# Design review: a helical minibinder for the mitochondrial 10 kDa heat shock protein

Target sequence: MQQLAFRKFLPLFDRVLVERFTAETVTKGGIMLPEKSQGKVLQATVVAVGPGSVNQKGHVLPVSVKVGEKVLLPEYGGTKVVLDDKDYFLFRDGDILGKYVE

Starting binder sequence: NFFVRFLRRLLEIIERRAEIIDAAQYRVYQRLRRIRRQIDALENGPDPNSPATKRAKRRLERKMRRHFRRLDYLDRIDMFLEKMRNIVMRLLQ

Backbone model:
């Protein structure tokens, strides 16, 4: 049985699948384009989330972000995932620097 | 050149180790879930506060702590391997 939000990839544990903003998306949203030496866009939209980590009591702790939220990524890390010729990136929930609100 | 071949060989080792770690994590995760379900069954059973039930829960909780420590250890290795992979990939550009 496939989930409604994203059918091609389900992150395991506390992993989060994101799609990086394009330069056009960042500029139109009023978010400053990073001036980092790598030239990477560090803003992204969450497209899929794992069920979460497991604590000492065996309870699942959900990830801190939800599908559709916008997040700030670290400058390094992440695993590239290609789905239907489109690039996505897989991060640990704890490595995501923050999420945009409002 | 020799440096690129070295880095590619190192990347192969890292990725193979990561696959082994991922498989091990999945197995431990499944054991933790089974133990959690057993504890839940005791808590939702007919005598959740009886001395016998409490003893059974404590045994399962000890077992759960052992598996959790193993999962935590494997997770630390996984994080280390991911960091190494990212460094090597950056050097290969």

The target is the mitochondrial 10 kDa heat shock protein, and the site lies mostly on its strands and loops. It includes a loop bearing Leu12 and Phe13, a stretch from Pro51 to Val60 with a turn at Gln56 and Lys57, the charged residues Arg15, Arg92 and Asp95, and a segment from Tyr76 to Lys80. The binder has 93 residues, and the positions discussed lie on its first and second helices.

All structures and binding changes described here are computed predictions, not experimental observations. Each trial is compared with the parent sequence, meaning the best design up to that point. The first parent is the starting binder, which has no reliably modelled position on the target.

## Helix 2 near the target's Tyr76 loop

Trial 1 makes the substitution Asn86Lys, and predicted target engagement is reduced relative to the parent sequence. A neutral amide on helix 2 becomes a longer, positively charged side chain. Neither version can be placed confidently on the target, so contacts cannot explain the difference. The binder keeps Asn86.

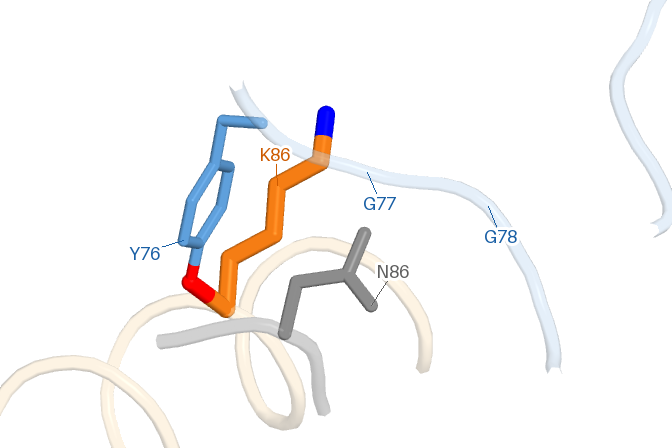
Asn86Lys near target Tyr76, Gly77 and Gly78, with the old side chain in gray, the new one in orange and target residues in blue. Only one of the repeated predictions is pictured each time, with dashes for its possible hydrogen bonds; the description keeps to bonds found in a majority of the models.

## Helix 1 and the surface from target Leu12 to Val60

After Asp22Met and Arg33Met in trial 2, the binder is predicted to hold the target more tightly than the parent sequence does. The complex now has a well-defined arrangement, with binder Met22 against target Leu12 and Phe13 and binder Met33 against target Val54 and Val60. Charged groups are costly to bury on such nonpolar surfaces, so flexible, hydrophobic methionines plausibly suit them better. Their separate contributions are unknown, and both are carried forward.

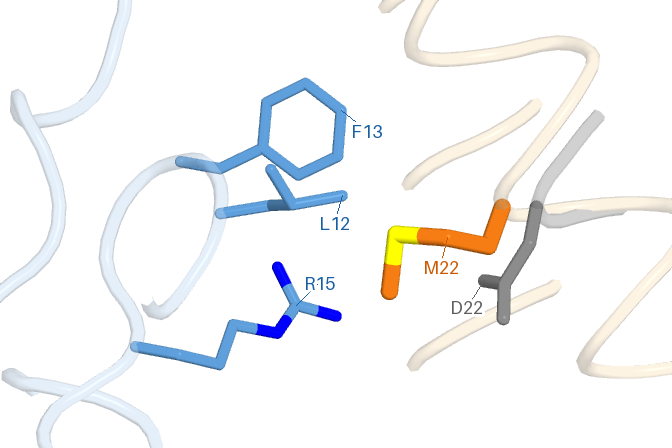
Asp22Met beside target Leu12, Phe13 and Arg15.

Trial 3 changes the binder by Met22His, and modelled binding is impaired. Methionine rests on target Leu12 and Phe13, whereas histidine only grazes Leu12 and Arg15. The more polar, less adaptable ring appears unable to cover this loop, which supports a role for a hydrophobic side chain here. Met22 stays.

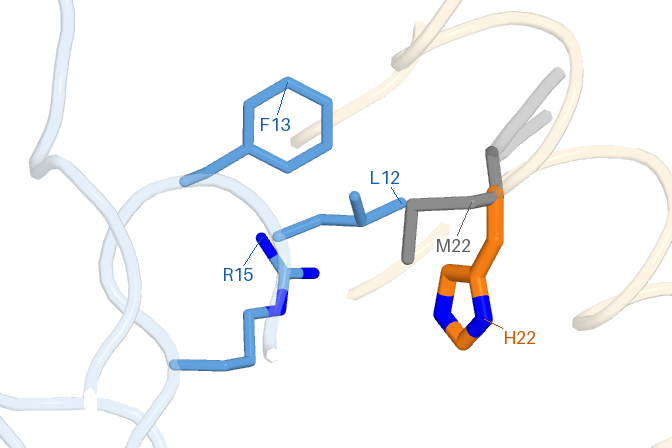
Met22His with target Leu12, Phe13 and Arg15.

In trial 4, Leu32Met is predicted to strengthen binding greatly. The local change is modest: leucine brushes target Val54, and methionine brushes Val54 and Asn55. Next door, binder Met33 gains contact with target Gly58. An unbranched side chain may let this part of the helix settle more closely, although these light contacts do not fully explain so large a gain. Met32 joins the parent sequence.

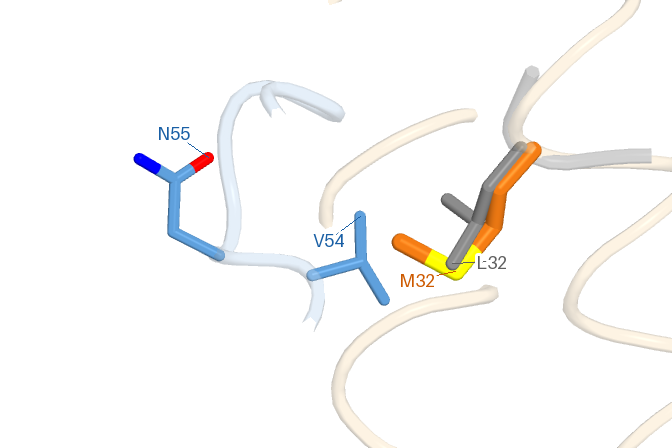
Leu32Met next to target Val54 and Asn55.

Trial 5 pairs Met33Val with Arg65Glu, and predicted engagement falls below that of the parent sequence. Binder Met33 spans target Val54, Gly58 and Val60, but the shorter valine scarcely reaches Val60. On helix 2, position 65 gives up a faint contact with target Gln56, and binder Met79 comes away from target Arg92. Lost reach at position 33 is a reasonable explanation, though it is not isolated. Neither substitution is kept.

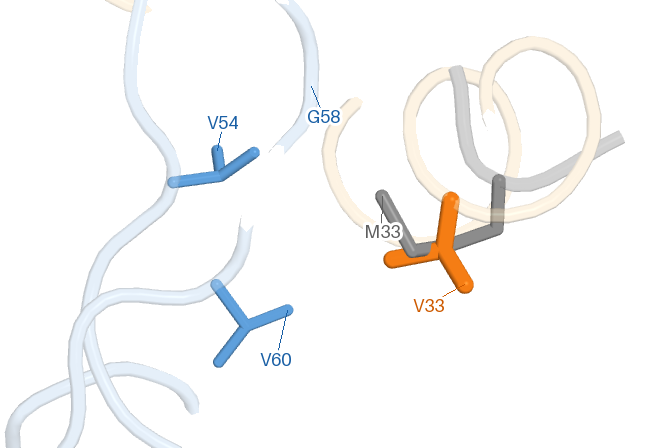
Met33Val with target Val54, Gly58 and Val60.

After Met32Phe in trial 6, the binder is expected to hold the target far more loosely than the parent sequence does. The ring itself makes fuller contact than methionine, lying against target Val54 and Gly58. However, binder Met33 loses target Gly58 and Val60, and binder Arg36 loses its hydrogen bond to target His59. The bulky ring seems to gain its place at its neighbours' expense, so more contact at one position can mean a poorer interface overall. Met32 is retained.

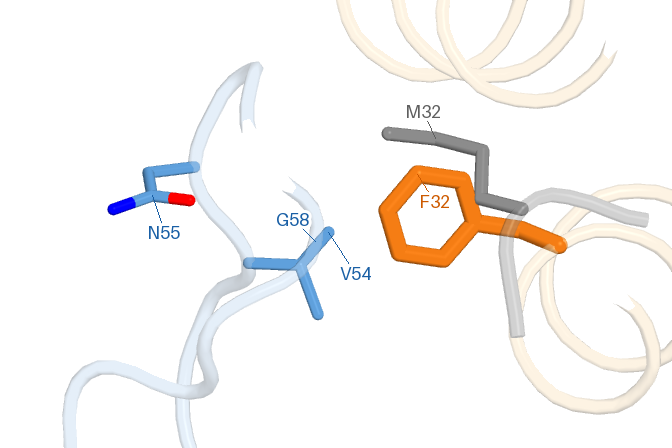
Met32Phe beside target Val54, Asn55 and Gly58.

Trial 7 introduces Tyr26Trp and Phe68Ser, and the computed result is impaired binding. Tryptophan covers target Leu12 and Phe13, as tyrosine does. On helix 2, Phe68 lies across target Asn55 and Gln56, while the small serine reaches only Gln56. That lost coverage may account for the decline, but a cost from the larger ring at position 26 cannot be excluded. The parent sequence is unchanged.

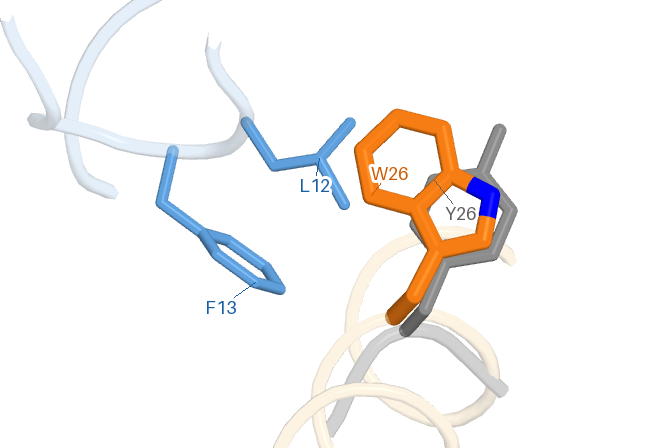
Tyr26Trp with target Leu12 and Phe13.

## Helix 2 opposite target Arg92 and Tyr76

In trial 8, Glu82Thr is predicted to weaken binding greatly. Binder Glu82 forms a salt bridge with target Arg92 while sitting near the like charge of target Asp95. Threonine, short and neutral, makes no lasting contact with the target. The salt bridge therefore appears to be worth much more than any relief from repulsion, and Glu82 stays.

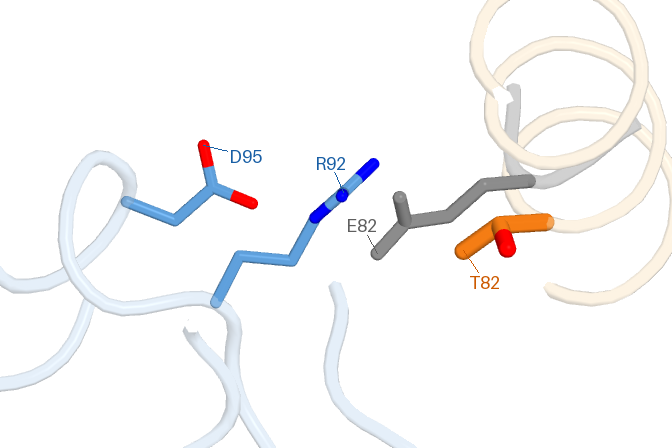
Glu82Thr near target Arg92 and Asp95.

Trial 9 combines Met79Val and Arg90Ile, with predicted engagement comparable to that of the parent sequence. Valine at position 79 keeps only a glancing contact with target Arg92, and isoleucine at position 90 leans on target Tyr76 as arginine does. This suggests that the Tyr76 contact needs a hydrocarbon surface more than a charge, although opposing effects could be cancelling. The pair is not adopted.

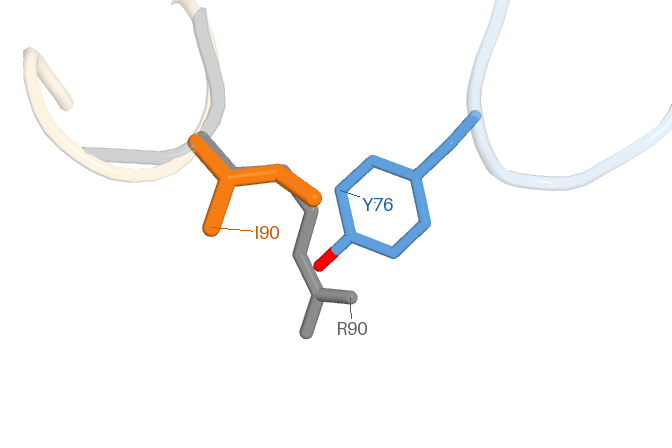
Arg90Ile beside target Tyr76.

After Met79Gln in trial 10, the modelled binder holds the target about as tightly as the parent sequence does. Glutamine is similar in length to methionine and likewise lies along target Arg92. Its polar tip carries no evident cost, so position 79 does not seem to require a hydrophobic residue. The parent keeps Met79.

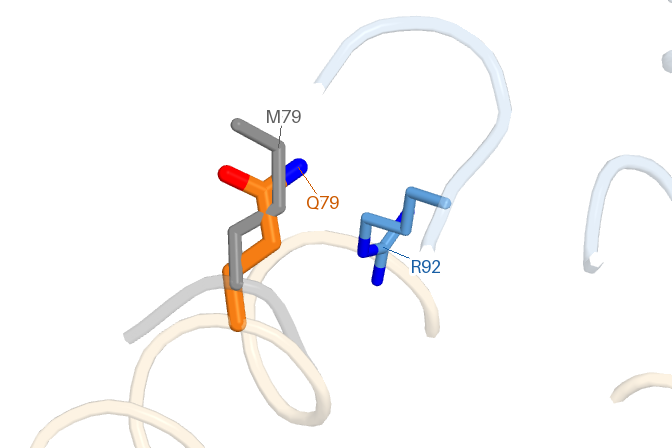
Met79Gln with target Arg92.

## The target's Leu12 and Gly78 loops

Trial 11 changes the binder by Ile21Thr and Met22Leu, with no net effect on predicted binding. Position 21 has no persistent target contact in either form. Leucine at position 22 still covers target Leu12 and Phe13, although binder Tyr26 slips off Phe13. Set beside the histidine result, this suggests that nonpolar character matters more at position 22 than methionine's exact shape. Neither substitution is carried forward.

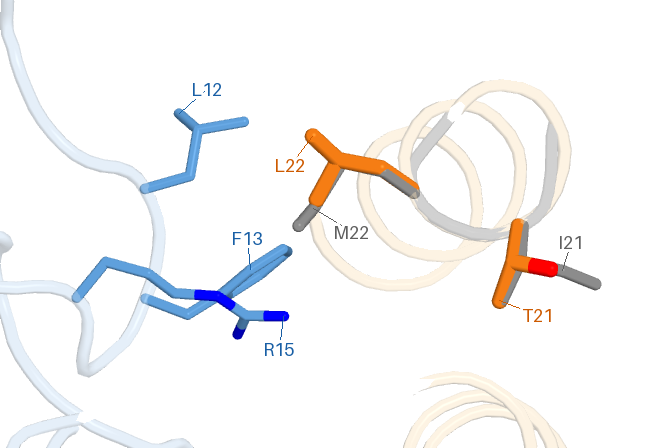
Met22Leu and Ile21Thr with target Leu12, Phe13 and Arg15.

In trial 12, Arg85Gln is predicted to leave binding essentially unchanged. Binder Arg85 donates a hydrogen bond to the backbone of target Gly78, while glutamine merely skims target Thr79. The bond apparently adds little, perhaps because water can satisfy the same groups when the proteins are apart. Arg85 remains.

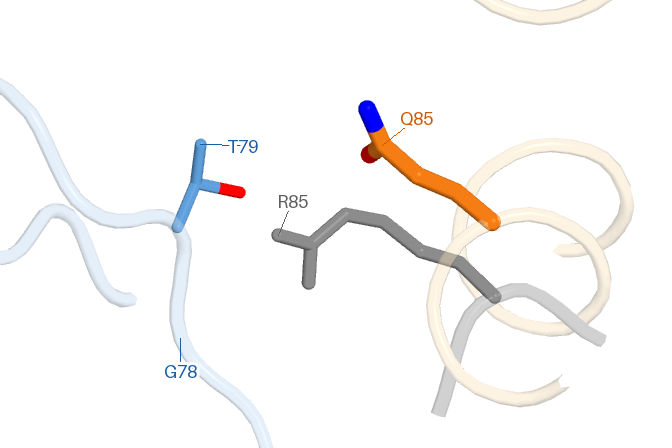
Arg85Gln near target Gly78 and Thr79.

## Helix 1 along target His59 and Phe13

Trial 13 joins Tyr26Trp with Arg36Tyr, and predicted engagement is sharply reduced. In the parent sequence, binder Tyr26 sits on target Leu12 and Phe13. Binder Arg36 lies over target Gly58 and His59, hydrogen bonding to His59 and to the backbone of Lys57. The variant cannot be positioned with confidence. Since Trp26 is compatible with a defined complex in trial 7, suspicion falls on position 36, where tyrosine cannot reproduce arginine's flexible reach and array of donors. Both substitutions are set aside.

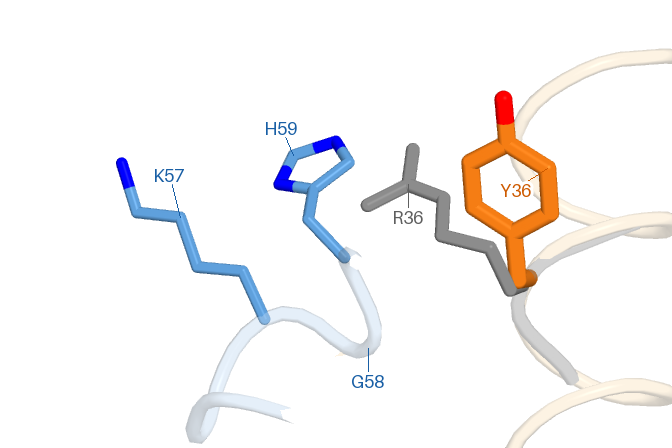
Arg36Tyr, laid onto the parent's pose, with target Lys57, Gly58 and His59.

After Glu19Ala, Tyr29Gln and Arg85His in trial 14, the binder's predicted hold is far looser than that of the parent sequence. Position 19 has no stable target contact before or after, and His85 loses the bond to target Gly78 that seems dispensable in trial 12. Gln29 still meets target Phe13 and Val54, but the surrounding helix loosens: binder Met22, Gln25 and Met33 lose target Leu12, Phe13 and Gly58, respectively. The tyrosine ring may help seat helix 1, though this trial does not isolate it. None of these substitutions is kept.

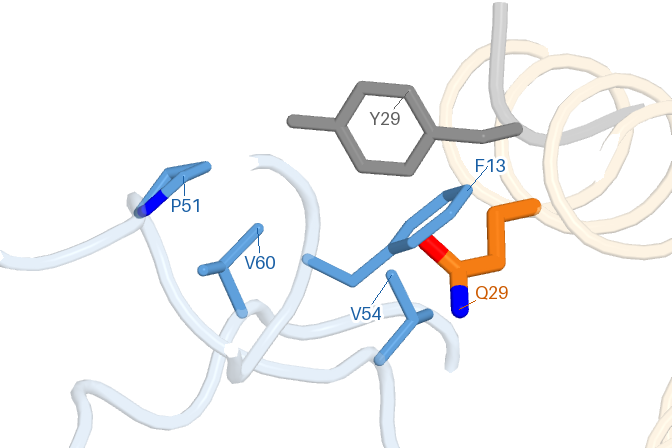
Tyr29Gln among target Phe13, Pro51, Val54 and Val60.

Trial 15 makes Tyr29Glu alone, and a large impairment of computed binding follows. Glutamate keeps contact with target Phe13 and forms a salt bridge with target Arg15, but it loses Val54 and approaches the target's negatively charged Asp14. Binder Met33 gains contact with target Phe13, while binder Met22 and Gln25 lose it, and Met22 also leaves target Leu12. As with glutamine, removing the ring disturbs neighbouring contacts, and the new salt bridge evidently cannot compensate. Tyr29 stays.

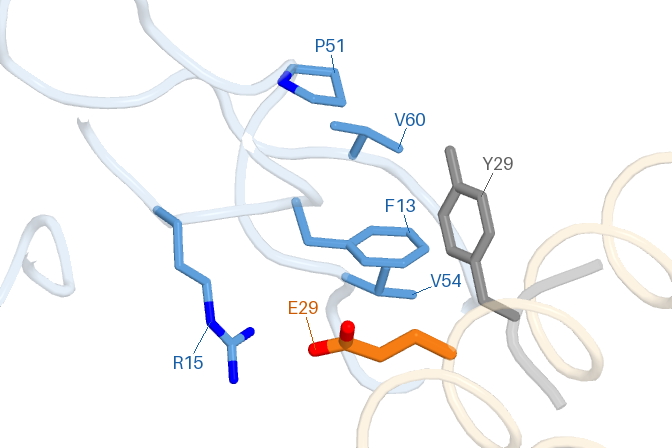
Tyr29Glu among target Phe13, Arg15, Pro51, Val54 and Val60.

## The two helices between target Gln56 and Arg92

In trial 16, Phe68Leu with Arg90Lys is predicted to weaken binding severely. In the parent sequence, binder Phe68 rests on target Asn55 and Gln56 and binder Arg90 on target Tyr76, but the variant has no dependable placement. Both substitutions look conservative. The apparent tolerance of isoleucine at position 90 points tentatively to position 68, where a flat ring may cover the target's amides better than a branched chain. Neither is adopted.

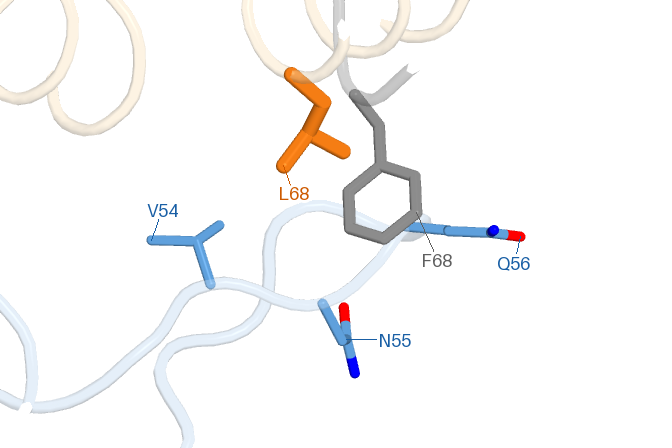
Phe68Leu near target Val54, Asn55 and Gln56.

Trial 17 combines Phe68Ala, Asp75Pro and Arg85Ala, and predicted engagement drops far below that of the parent sequence. No reliable complex emerges. The binder gives up the ring facing target Asn55 and Gln56, the carboxylate paired with target Arg92 and the donor to target Gly78. Proline may also distort helix 2, since it lacks the backbone amide hydrogen that helical bonding requires. These causes cannot be separated, and the parent sequence stands.

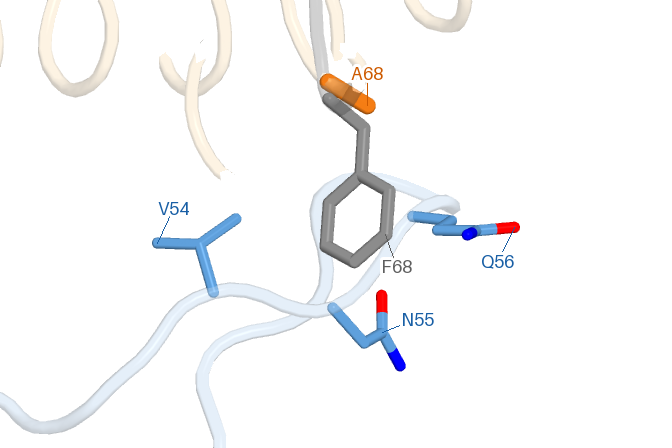
Phe68Ala near target Val54, Asn55 and Gln56.

After Gln25Met, Leu71Phe and Met79Arg in trial 18, the binder is predicted to hold the target more tightly than the parent sequence does. Met25 keeps glutamine's contact with target Phe13 but offers a less polar surface. Where binder Leu71 only brushes target Val54, Phe71 sits against both Phe13 and Val54. Binder Tyr29 also gains target Val60, and binder Asp75 gains a salt bridge with target Arg15.

Binder Arg79 stays alongside target Arg92 despite their like charges, so it may be tolerated without being helpful. Fuller coverage of the hydrophobic surface is a plausible source of the gain, but no single substitution can be credited. All three are carried forward.

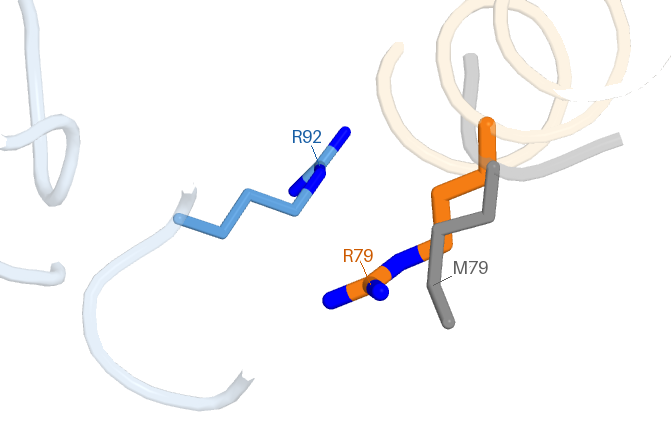
Met79Arg beside target Arg92.

Trial 19 changes the binder by Arg36Gln, Arg65Asn and Asp75Met, and modelled binding is heavily impaired. The variant's position on the target becomes uncertain. In the parent sequence, binder Arg36 hydrogen bonds to target Lys57 and His59, binder Arg65 grazes target Gln56, and binder Asp75 pairs with target Arg15 and Arg92. Glutamine is shorter than arginine and methionine cannot form a salt bridge, so positions 36 and 75 are the likelier causes. The substitutions are not kept.

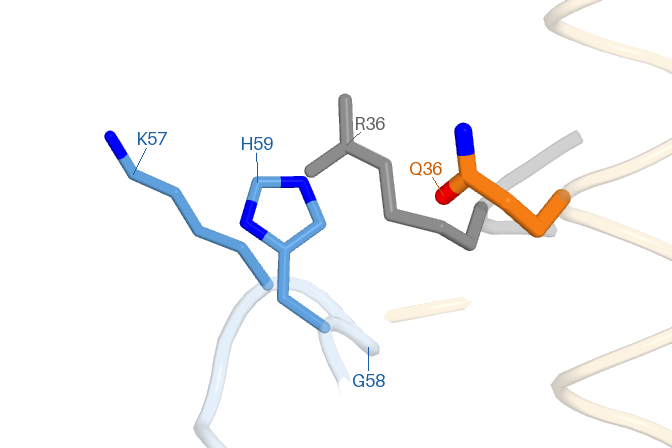
Arg36Gln near target Lys57, Gly58 and His59.

## The interface as a whole

The best design in the series comes from trial 18. It carries Asp22Met, Gln25Met, Leu32Met, Arg33Met, Leu71Phe and Met79Arg, has a confidently modelled interface and ranks far above the starting binder in predicted binding.

Final binder sequence: NFFVRFLRRLLEIIERRAEIIMAAMYRVYQRMMRIRRQIDALENGPDPNSPATKRAKRRLERKMRRHFRRFDYLDRIDRFLEKMRNIVMRLLQ

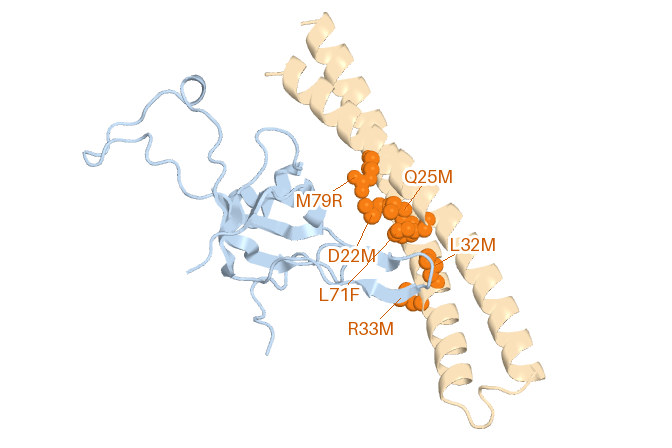
The whole final complex, with the target in pale blue, the binder in pale orange and side chains that differ from the start as orange spheres.

The predictions favor broad nonpolar coverage of target Leu12, Phe13, Val54 and Val60. On the binder, that means methionine or probably leucine at position 22, tyrosine at 29 and flexible methionines at 32 and 33, accompanied by Met25, Tyr26 and Phe71. Around the target's turn from Asn55 to His59, binder Met64 adds packing, and Arg36 and Phe68 appear worth preserving for their hydrogen bonds and flat ring, respectively, although both are tested only in combinations.

They also favor acidic side chains on helix 2 opposite the target's arginines. Binder Glu82, paired with target Arg92, has the clearest support, while binder Asp75 and Asp78 bridge to both Arg15 and Arg92. Binder positions 79 and 85, and perhaps 21 and 90, offer more freedom.

The predictions argue against histidine or aspartate at binder position 22, glutamate or probably glutamine at 29, a bulky ring at 32, and loss of the acid at 82. With less certainty, they also disfavor a short side chain at 33 and proline within helix 2. Along helix 1, the favored side chains are those that fit while leaving their neighbours' contacts intact.